# Designing a minibinder for a Trichoplax C2 Aida-type domain

The target is a C2 Aida-type domain-containing protein from Trichoplax, and the sequence used here may represent just one domain of it. The binding site spans several β-strands and their neighboring loops, where hydrophobic side chains lie among polar and acidic ones. The binder is a helical miniprotein of 71 residues. All structures here are models, and computation, not experiment, decides whether a change strengthens binding, weakens it or leaves it alone.

Target sequence: MDNGTKLHLSSSSGHHLYVCILKIQVKNATQIVDPYITVSLKDRQGMDLCDIQNTPIATIKEGNEIYFNNNIAIPIPLTKVPKDAAIFFELKHFKVKKKSTSIKCFAFLEENQMKEGHVCTELYKKPVDYKRRKLSLLTSQPVFLHLDLAIV

Starting binder sequence: NAARRYGRRFLRNMRQSFEREADFRQFARIFEEVLETEIVKHAGSGMSAEALVQRVWRKAMKIFILEEEAQ

The predicted pose of the binder on its target:
Amino acid sequence: MDNGTKLHLSSSSGHHLYVCILKIQVKNATQIVDPYITVSLKDRQGMDLCDIQNTPIATIKEGNEIYFNNNIAIPIPLTKVPKDAAIFFELKHFKVKKKSTSIKCFAFLEENQMKEGHVCTELYKKPVDYKRRKLSLLTSQPVFLHLDLAIV
Amino acid sequence: NAARRYGRRFLRNMRQSFEREADFRQFARIFEEVLETEIVKHAGSGMSAEALVQRVWRKAMKIFILEEEAQ
């Protein structure tokens, strides 16, 4: 089982999306313990289309920003990604008092946004809603998950 | 040059994305070559270091993946 980042995929069945997770803007970033992002590709019903992936724990935290600079390869070709599917990005951290990992917030990138270039996605309060019906912004401030996308 | 400094730091931080050191070294070689080309190409354009390095990353990923497939 491999929860790490995979950068090379076969192109025999079409082009793949590669995502560089640049940074996430969250209040009091330097106080967040062992932050990492779980990446999943969900269909319209919230079912996984491929194995989930986790970033390494980020070590660079400055002010209200956590820097990842981590590459994620989406292992199915774009032609096989269903309409209304989305990639979910769940920021997780260690809660010292509870001695457990918890989700802090989440973002998503819908199929129609899977295009080359820089994209910023809004951050939403837990619990994660894979069907995207009851979304509540994490904050009224303009904070985002920053991604850069390549299609190869 | 600010883009060169930013690009090298970006690349350094990306080591964790590569399981094997040899793959990182191949990607890094491509990245640095593309970085120098893009710096010259966009000289005087007003493009930020971040935007330029994102373009470099996209191009370097494409070259890296295509070279791996050719082998």
């Amino acid at each position: 089982m491999d929860n790490g980042t995979k950068l090379h995929l076969s192109s025999s069945s079409g082009h793949h999306l590669y995502v560089c997770i640049l940074k996430i803007q969250v209040k009091n970033a330097t106080q967040i313990v062992d932050p990492y992002i779980t990446v999943s590709l969900k269909d319209r019903q919230g079912m996984d289309l491929c194995d989930i992936q986790n970033t390494p724990i980020a070590t660079i935290k400055e002010g209200n920003e956590i820097y990842f600079n981590n590459n994620i390869a989406i292992p199915i070709p774009l032609t096989k990604v269903p309409k209304d599917a989305a990639i979910f990005f769940e920021l997780k951290h260690f809660k010292v008092k509870k001695k457990s990992t918890s989700i802090k917030c989440f973002a998503f990138l819908e199929e129609n946004q899977m295009k080359e270039g820089h994209v910023c996605t809004e951050l939403y309060k837990k619990p994660v809603d894979y069907k995207r019906r009851k979304l509540s912004l994490l904050t009224s401030q303009p904070v985002f998950l920053h991604l850069d996308l390549a299609i190869v | 040059n600010a883009a060169r400094r930013y690009g090298r730091r970006f690349l350094r931080n990306m080591r964790q994305s590569f399981e094997r050191e040899a793959d990182f070294r191949q990607f890094a070689r491509i990245f640095e070559e593309v970085l120098e080309t893009e710096i010259v190409k966009h000289a005087g354009s007003g493009m930020s270091a971040e935007a330029l390095v994102q373009r470099v990353w996209r191009k370097a990923m494409k070259i890296f993946i295509l070279e791996e497939e050719a082998q």

At the start, the binder engages the target mainly through its first and third helices. In helix 1, Phe10 rests on the target's Cys20, Leu22 and Asn69, while Ser17 hydrogen-bonds to Asn70 and the backbone of Asn71. In helix 3, Trp57 lies across the strands carrying target residues Tyr18 to Cys20 and Asp148 to Ala150, and hydrogen-bonds to Asn71. The binder's Arg58 and Lys62 form salt bridges with Asp148 and Glu116, respectively.

Each variant is built from, and compared with, the incumbent, meaning the best design so far. Replacements always refer to the binder.

## Ile65Val

Predicted affinity increases with Ile65Val. This helix 3 position touches the target's Tyr18 and Val152 both before and after the change. Valine keeps isoleucine's hydrophobic, β-branched character with one carbon fewer, so it may fit more comfortably, although the unchanged contacts do not explain the gain. This variant becomes the incumbent.

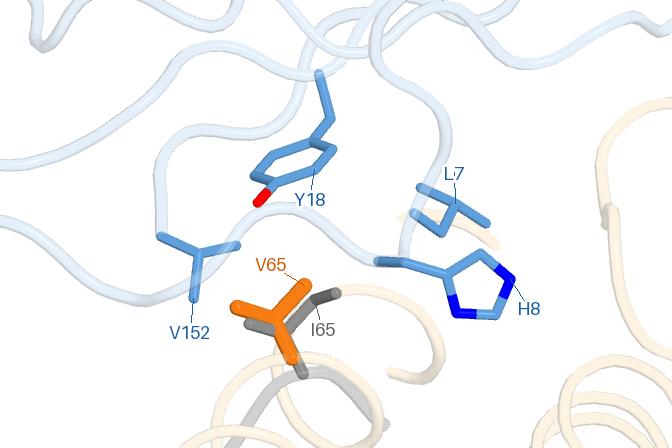
Ile65Val near the target's Tyr18 and Val152, with the old side chain in gray, the new one in orange and target residues in blue. The close-ups each come from a single predicted structure, whose polar contacts are dashed; the text counts only contacts that most of the models share.

## Phe64Ile + Glu69Leu

The Phe64Ile + Glu69Leu variant is a poorer predicted binder. Both positions lie toward the end of helix 3. In the incumbent, Phe64 leans on the target's Leu7 and Glu69 only grazes Ser11; neither new side chain keeps a stable contact. Isoleucine may lack the reach of an aromatic ring, but either replacement could contribute to the loss.

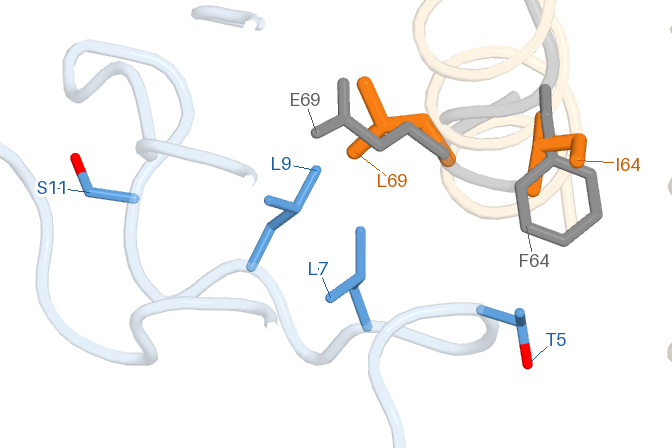
Phe64Ile and Glu69Leu, shown with the target's Thr5, Leu7, Leu9 and Ser11.

## Ser17Thr

With Ser17Thr, predicted binding is much weaker. Serine in helix 1 hydrogen-bonds to the target's Asn70 and the backbone of Asn71, whereas threonine merely touches Asn70. The hydroxyl group is still present, so the likely problem is the added methyl group, which may prevent it from taking up the right orientation in a tight polar site.

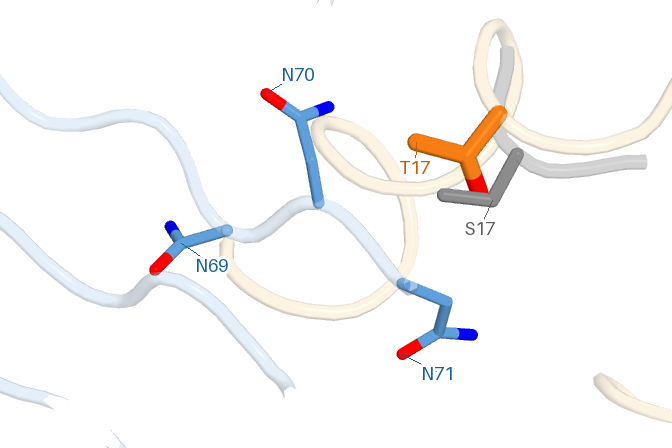
Ser17Thr beside the target's Asn69, Asn70 and Asn71.

## Phe64Trp

Phe64Trp leaves predicted affinity essentially unchanged. Tryptophan meets the target's Leu7 just as phenylalanine does, and its larger ring finds no new partner. There seems to be room for more aromatic bulk here, but no reward for it. The incumbent keeps Phe64.

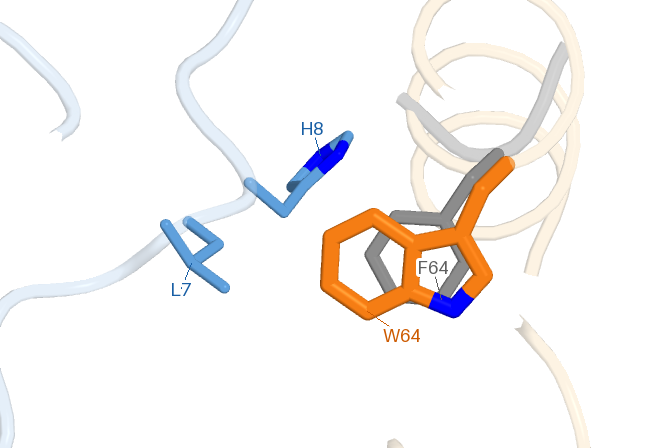
Phe64Trp with the target's Leu7 and His8.

## Phe18Tyr + Val65Thr

Phe18Tyr + Val65Thr is computed to be strongly unfavorable. In the loop after helix 1, phenylalanine touches the target's Leu7, but the tyrosine replacing it only brushes Asn71. Threonine at position 65 retains the target's Val152 and loses its Tyr18. The binder's Trp57 also loses its hydrogen bond to Asn71. Each replacement introduces a hydroxyl group at a nonpolar contact, which can be costly without a hydrogen-bonding partner, though their separate effects are unknown.

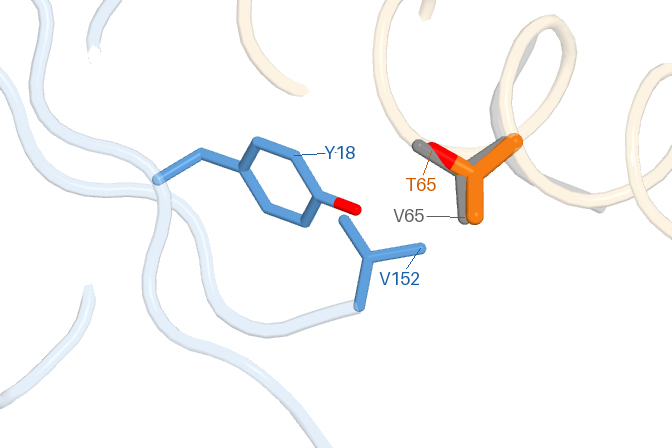
Val65Thr next to the target's Tyr18 and Val152.

## Phe10Val + Glu19Asp + Glu50Phe

Predicted affinity decreases sharply for Phe10Val + Glu19Asp + Glu50Phe. Valine at position 10 touches the target's Asn69 but no longer reaches Cys20 or Leu22. Shortening loop residue 19 removes a close approach to the like-charged Asp2 of the target. In helix 3, Phe50 contacts the target's Leu22, Lys23 and His118, where glutamate hardly reached Lys23.

These apparent gains come with losses nearby: the binder's Gln54 gives up its hydrogen bond to His118, and Arg58 leaves Leu149 and Ala150. A new hydrophobic contact is no guarantee of a better interface.

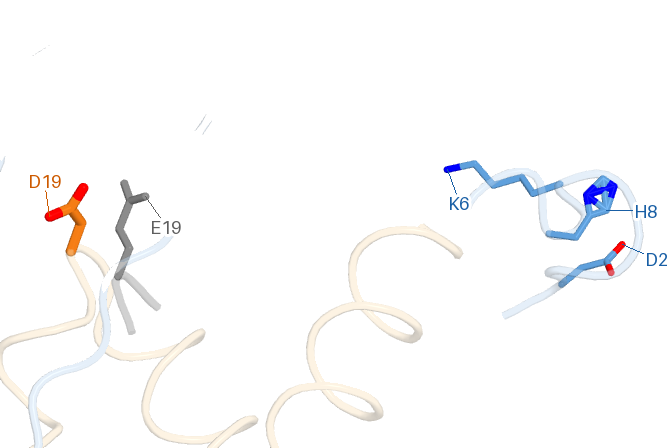
Glu19Asp with the target's Asp2, Lys6 and His8.

## Glu19His + Arg58His + Met61Ser

Glu19His + Arg58His + Met61Ser gives a far poorer predicted binder. It cannot be placed reliably on the target, so only the old contacts are informative. Removing Glu19 should ease repulsion from the target's Asp2. However, the shorter, mostly neutral histidine is an unlikely substitute for Arg58 in the salt bridge to Asp148, and serine offers little of the surface that Met61 presents to the target's Tyr18.

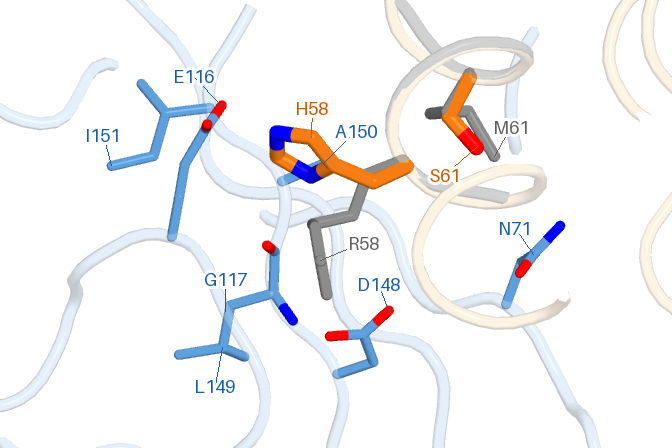
Arg58His and Met61Ser, overlaid on the earlier design's pose, near the target's Asn71, Glu116 and Asp148 to Ile151.

## Gln16Phe

Predicted binding is weaker with Gln16Phe. Both side chains contact the target's Pro56 from helix 1. Aromatic rings often stack well against proline, but here the ring adds no new partner, and the contacts alone do not account for the decrease.

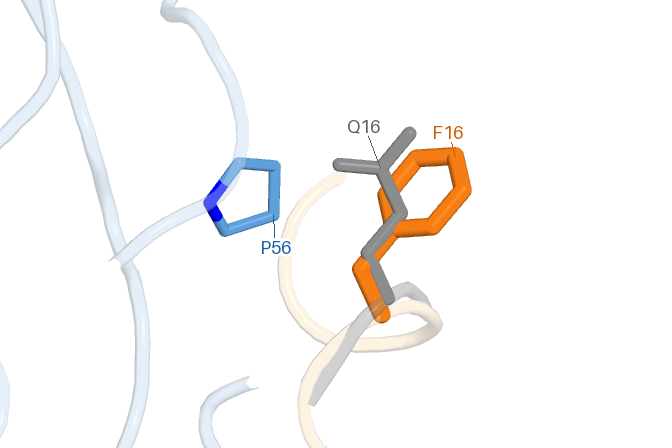
Gln16Phe beside the target's Pro56.

## Trp57Leu + Glu69Leu

Trp57Leu + Glu69Leu causes a large decrease in predicted affinity. Of tryptophan's broad footprint on the target strands, leucine keeps only Cys20 and Asp148, and it cannot hydrogen-bond to Asn71. Leu69 again has no lasting contact. Elsewhere, the binder's Ser17 loses its hydrogen bond to Asn70 and its packing against Asn71, and Gln54 separates from Asp148.

Glu69Leu accompanied a milder loss when paired with Phe64Ile, which suggests, without proving, that removing the tryptophan does most of the damage.

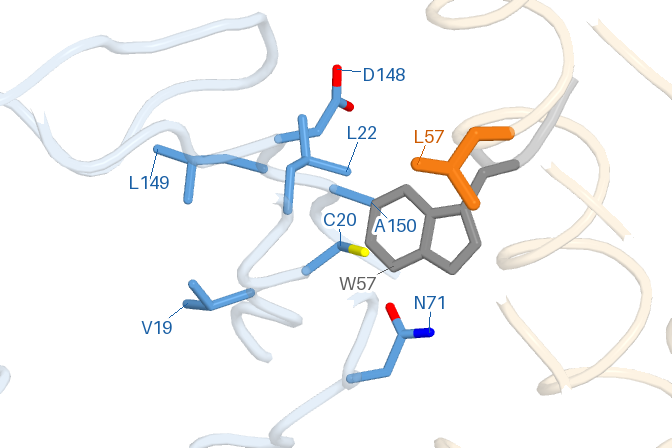
Trp57Leu among target residues including Val19, Cys20, Asn71, Asp148 and Ala150.

## Gln16Leu

Gln16Leu is about as good a predicted binder as the incumbent. Leucine preserves the contact with the target's Pro56. Since leucine is neutral here and phenylalanine unfavorable, extra hydrophobicity appears to buy nothing, and the ring's size or rigidity may be a liability. Gln16 stays.

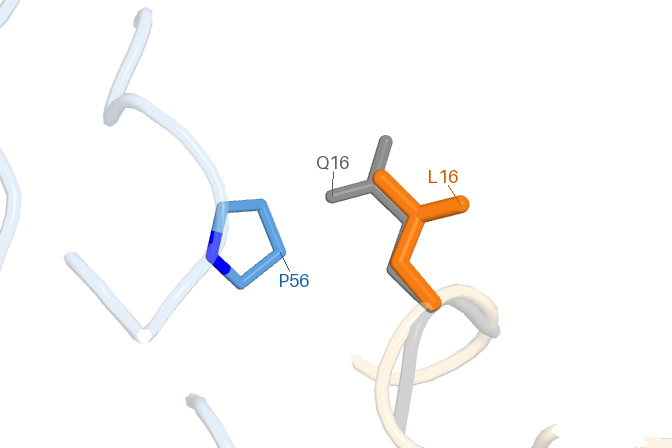
Gln16Leu beside the target's Pro56.

## Phe10Thr + Arg58Asn + Leu66Tyr

For Phe10Thr + Arg58Asn + Leu66Tyr, predicted binding is far weaker, and modelling yields no dependable bound arrangement. The variant removes the ring that covers the target's Cys20 and Leu22, removes the charge that pairs with Asp148, and enlarges the helix 3 residue next to Val152. Any of these could matter, and their effects cannot be separated.

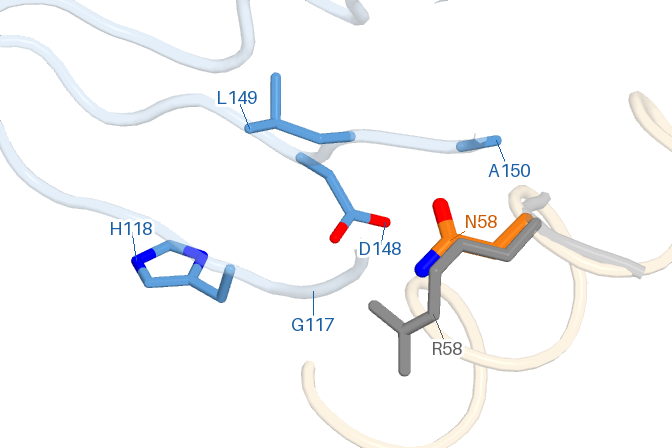
Arg58Asn, overlaid on the earlier design's pose, with the target's Gly117, His118 and Asp148 to Ala150.

## Phe18Ala + Gln54Asn

Phe18Ala + Gln54Asn is computed to be favorable. Locally, both replacements lose contacts. Alanine gives up the target's Leu7, while Asn54 in helix 3 stays against Asp148 but loses glutamine's packing and hydrogen bond with His118.

The binder also shifts on the target. Its Phe10 trades packing against Cys20 and Asn69 for a backbone hydrogen bond to Asn69, and Met14 leaves Asn71. Meanwhile, its Asn13 reaches Ile60 and Gln16 hydrogen-bonds to the backbone of Thr59. The smaller side chains may let helix 1 settle into a better position, though neither can be credited alone. Both pass into the new incumbent.

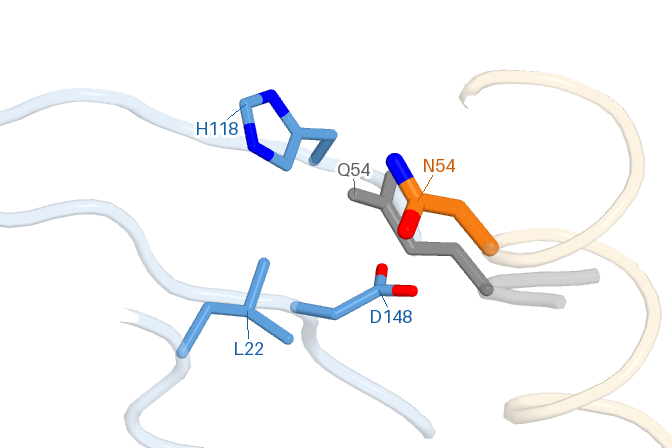
Gln54Asn with the target's Leu22, His118 and Asp148.

## Phe27Lys + Lys62Arg

The Phe27Lys + Lys62Arg variant is a much poorer predicted binder, with no trustworthy placement on the target. Phe27 in helix 2 scarcely touches the target's Asn71, so it may mainly support the binder's own core, where lysine would be disruptive. Lys62 pairs with the target's Glu116 and lies against Val152. Arginine preserves that charge but changes its geometry, and the responsible replacement remains uncertain.

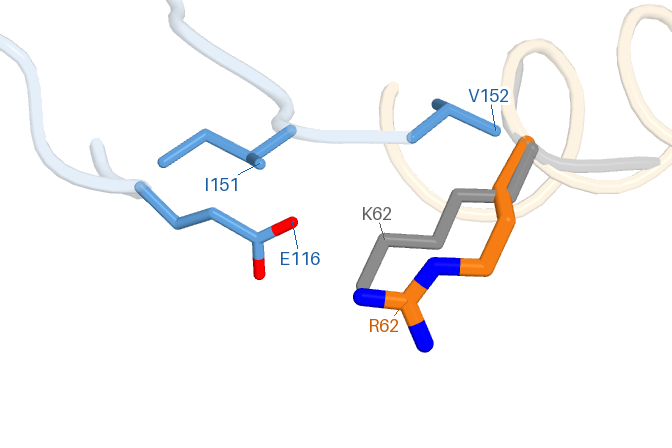
Lys62Arg, overlaid on the earlier design's pose, near the target's Glu116, Ile151 and Val152.

## Arg58Gln + Phe64Tyr + Glu68Asp

Predicted affinity decreases greatly with Arg58Gln + Phe64Tyr + Glu68Asp, and the bound position becomes uncertain. Glutamine cannot reproduce arginine's salt bridge to the target's Asp148. Tyrosine adds a hydroxyl to the ring that now touches Leu7 and His8, and aspartate may be too short to maintain Glu68's hydrogen bond to His8. Position 58 again loses its charge, but again in the company of other changes.

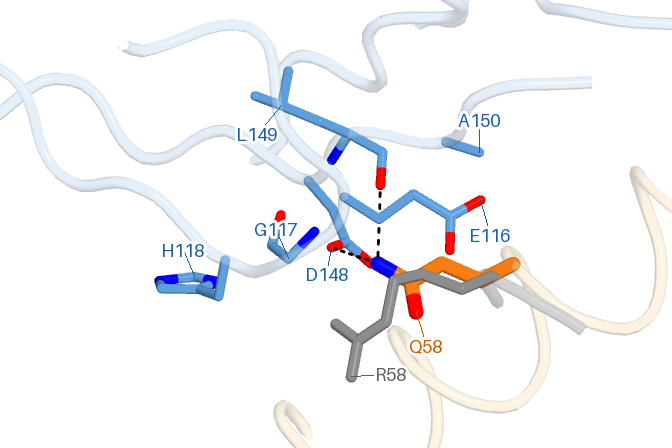
Arg58Gln near the target's Glu116 to His118 and Asp148 to Ala150.

## Asn13Lys + Arg20Asn + Arg58Lys

Predicted binding is stronger with Asn13Lys + Arg20Asn + Arg58Lys. Lys13 keeps the target's Ile60 and Asn69 and extends to Tyr67, plausibly through its long aliphatic stem. Loop residue 20 gives up only a marginal contact with the target's His8. Lys58 leaves arginine's partners, including Asp148, and lies against Glu116, while the binder's Asn54 gains a hydrogen bond to His118.

The salt bridge to Asp148 is therefore dispensable in this combination. Unlike histidine, asparagine and glutamine, lysine retains a full positive charge, which may be what this acidic patch favors. The gain belongs to the three replacements together, and this variant becomes the incumbent.

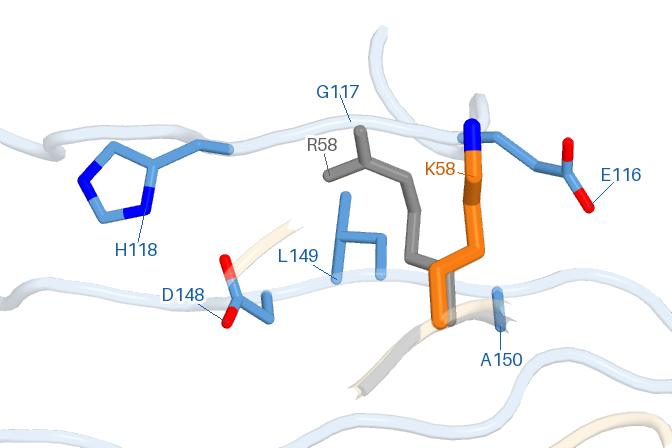
Arg58Lys with target residues including Glu116, His118 and Asp148.

## Lys62Tyr + Val65Ile + Leu66Arg

Lys62Tyr + Val65Ile + Leu66Arg is computed to be highly unfavorable, and no convincing complex emerges. Tyrosine removes the charge that pairs with the target's Glu116. Isoleucine reverses the earlier favorable change beside the target's Tyr18 and Val152, and arginine replaces a leucine that by now has no consistent target contact. Losing the salt bridge is a plausible contributor, but it is not tested alone.

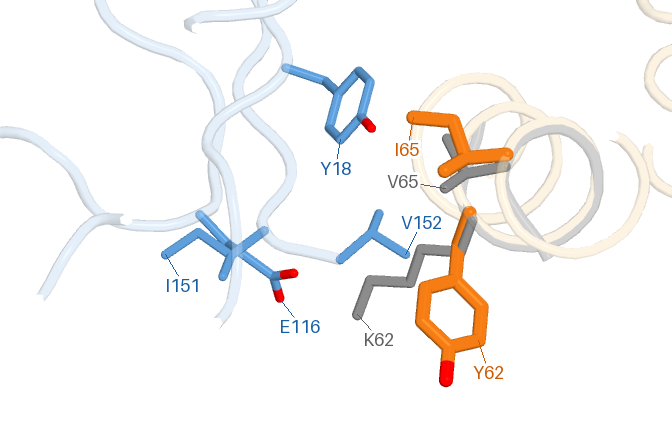
Lys62Tyr and Val65Ile, overlaid on the earlier design's pose, with the target's Tyr18, Glu116, Ile151 and Val152.

## Asp23Glu + Asn54Asp

With Asp23Glu + Asn54Asp, predicted binding is much weaker and the binder's placement is unresolved. Asp23 in helix 2 hydrogen-bonds to the target's His8, and lengthening it could disturb that geometry. Asn54 hydrogen-bonds to the target's His118 and touches Asp148, so aspartate would put one negative charge beside another. Repulsion is a reasonable explanation, although either replacement may contribute.

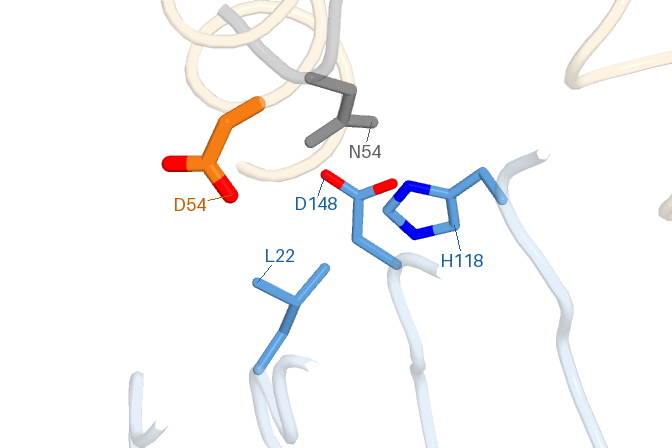
Asn54Asp near the target's Leu22, His118 and Asp148.

## The resulting design

The best design carries Asn13Lys + Phe18Ala + Arg20Asn + Gln54Asn + Arg58Lys + Ile65Val. It is a far better predicted binder than the starting design, and its interface is modelled with confidence.

Final binder sequence: NAARRYGRRFLRKMRQSAENEADFRQFARIFEEVLETEIVKHAGSGMSAEALVNRVWKKAMKIFVLEEEAQ

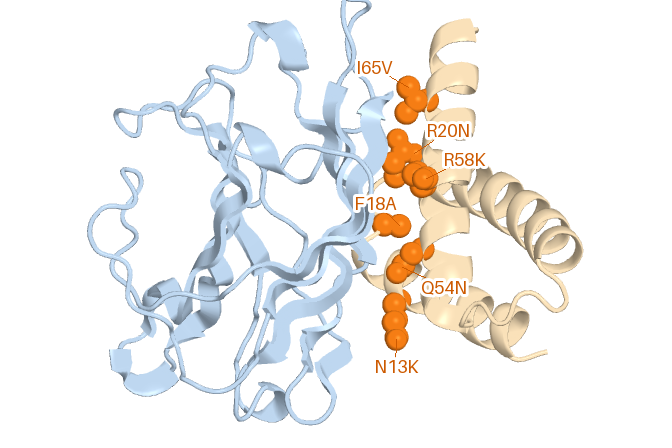
The final complex, with the target in pale blue, the binder in pale orange and side chains that differ from the start as orange spheres.

## What this target wants from a binder

On helix 3, the predictions favor a large aromatic anchor, Trp57, that covers the target's strands and hydrogen-bonds to Asn71. Met61 and a compact Val65 supply hydrophobic surface for the target's Tyr18, and either phenylalanine or tryptophan at position 64 serves for Leu7. Lysines at 58 and 62 suit the region around the target's Glu116, while a neutral amide at 54 suits His118 and Asp148.

On helix 1, they favor a small hydroxyl side chain, Ser17, beside the target's Asn70. In the final model, Phe10 covers the target's Leu22, Lys13 reaches Ile60 and Tyr67, and Gln16 hydrogen-bonds to Thr59 and nearby backbone. Farther along the binder, Asp23 and Glu68 hydrogen-bond to the target's His8.

The clearest changes to avoid, because each was tested alone, are threonine at 17, phenylalanine at 16 and the larger isoleucine at 65. Combined replacements also argue, less directly, against shrinking Phe10 or Trp57, removing positive charge at 58 or 62, and placing an acid at 54. Overall, the predictions favor keeping the main anchors and refining the fit around them, sometimes with a smaller side chain.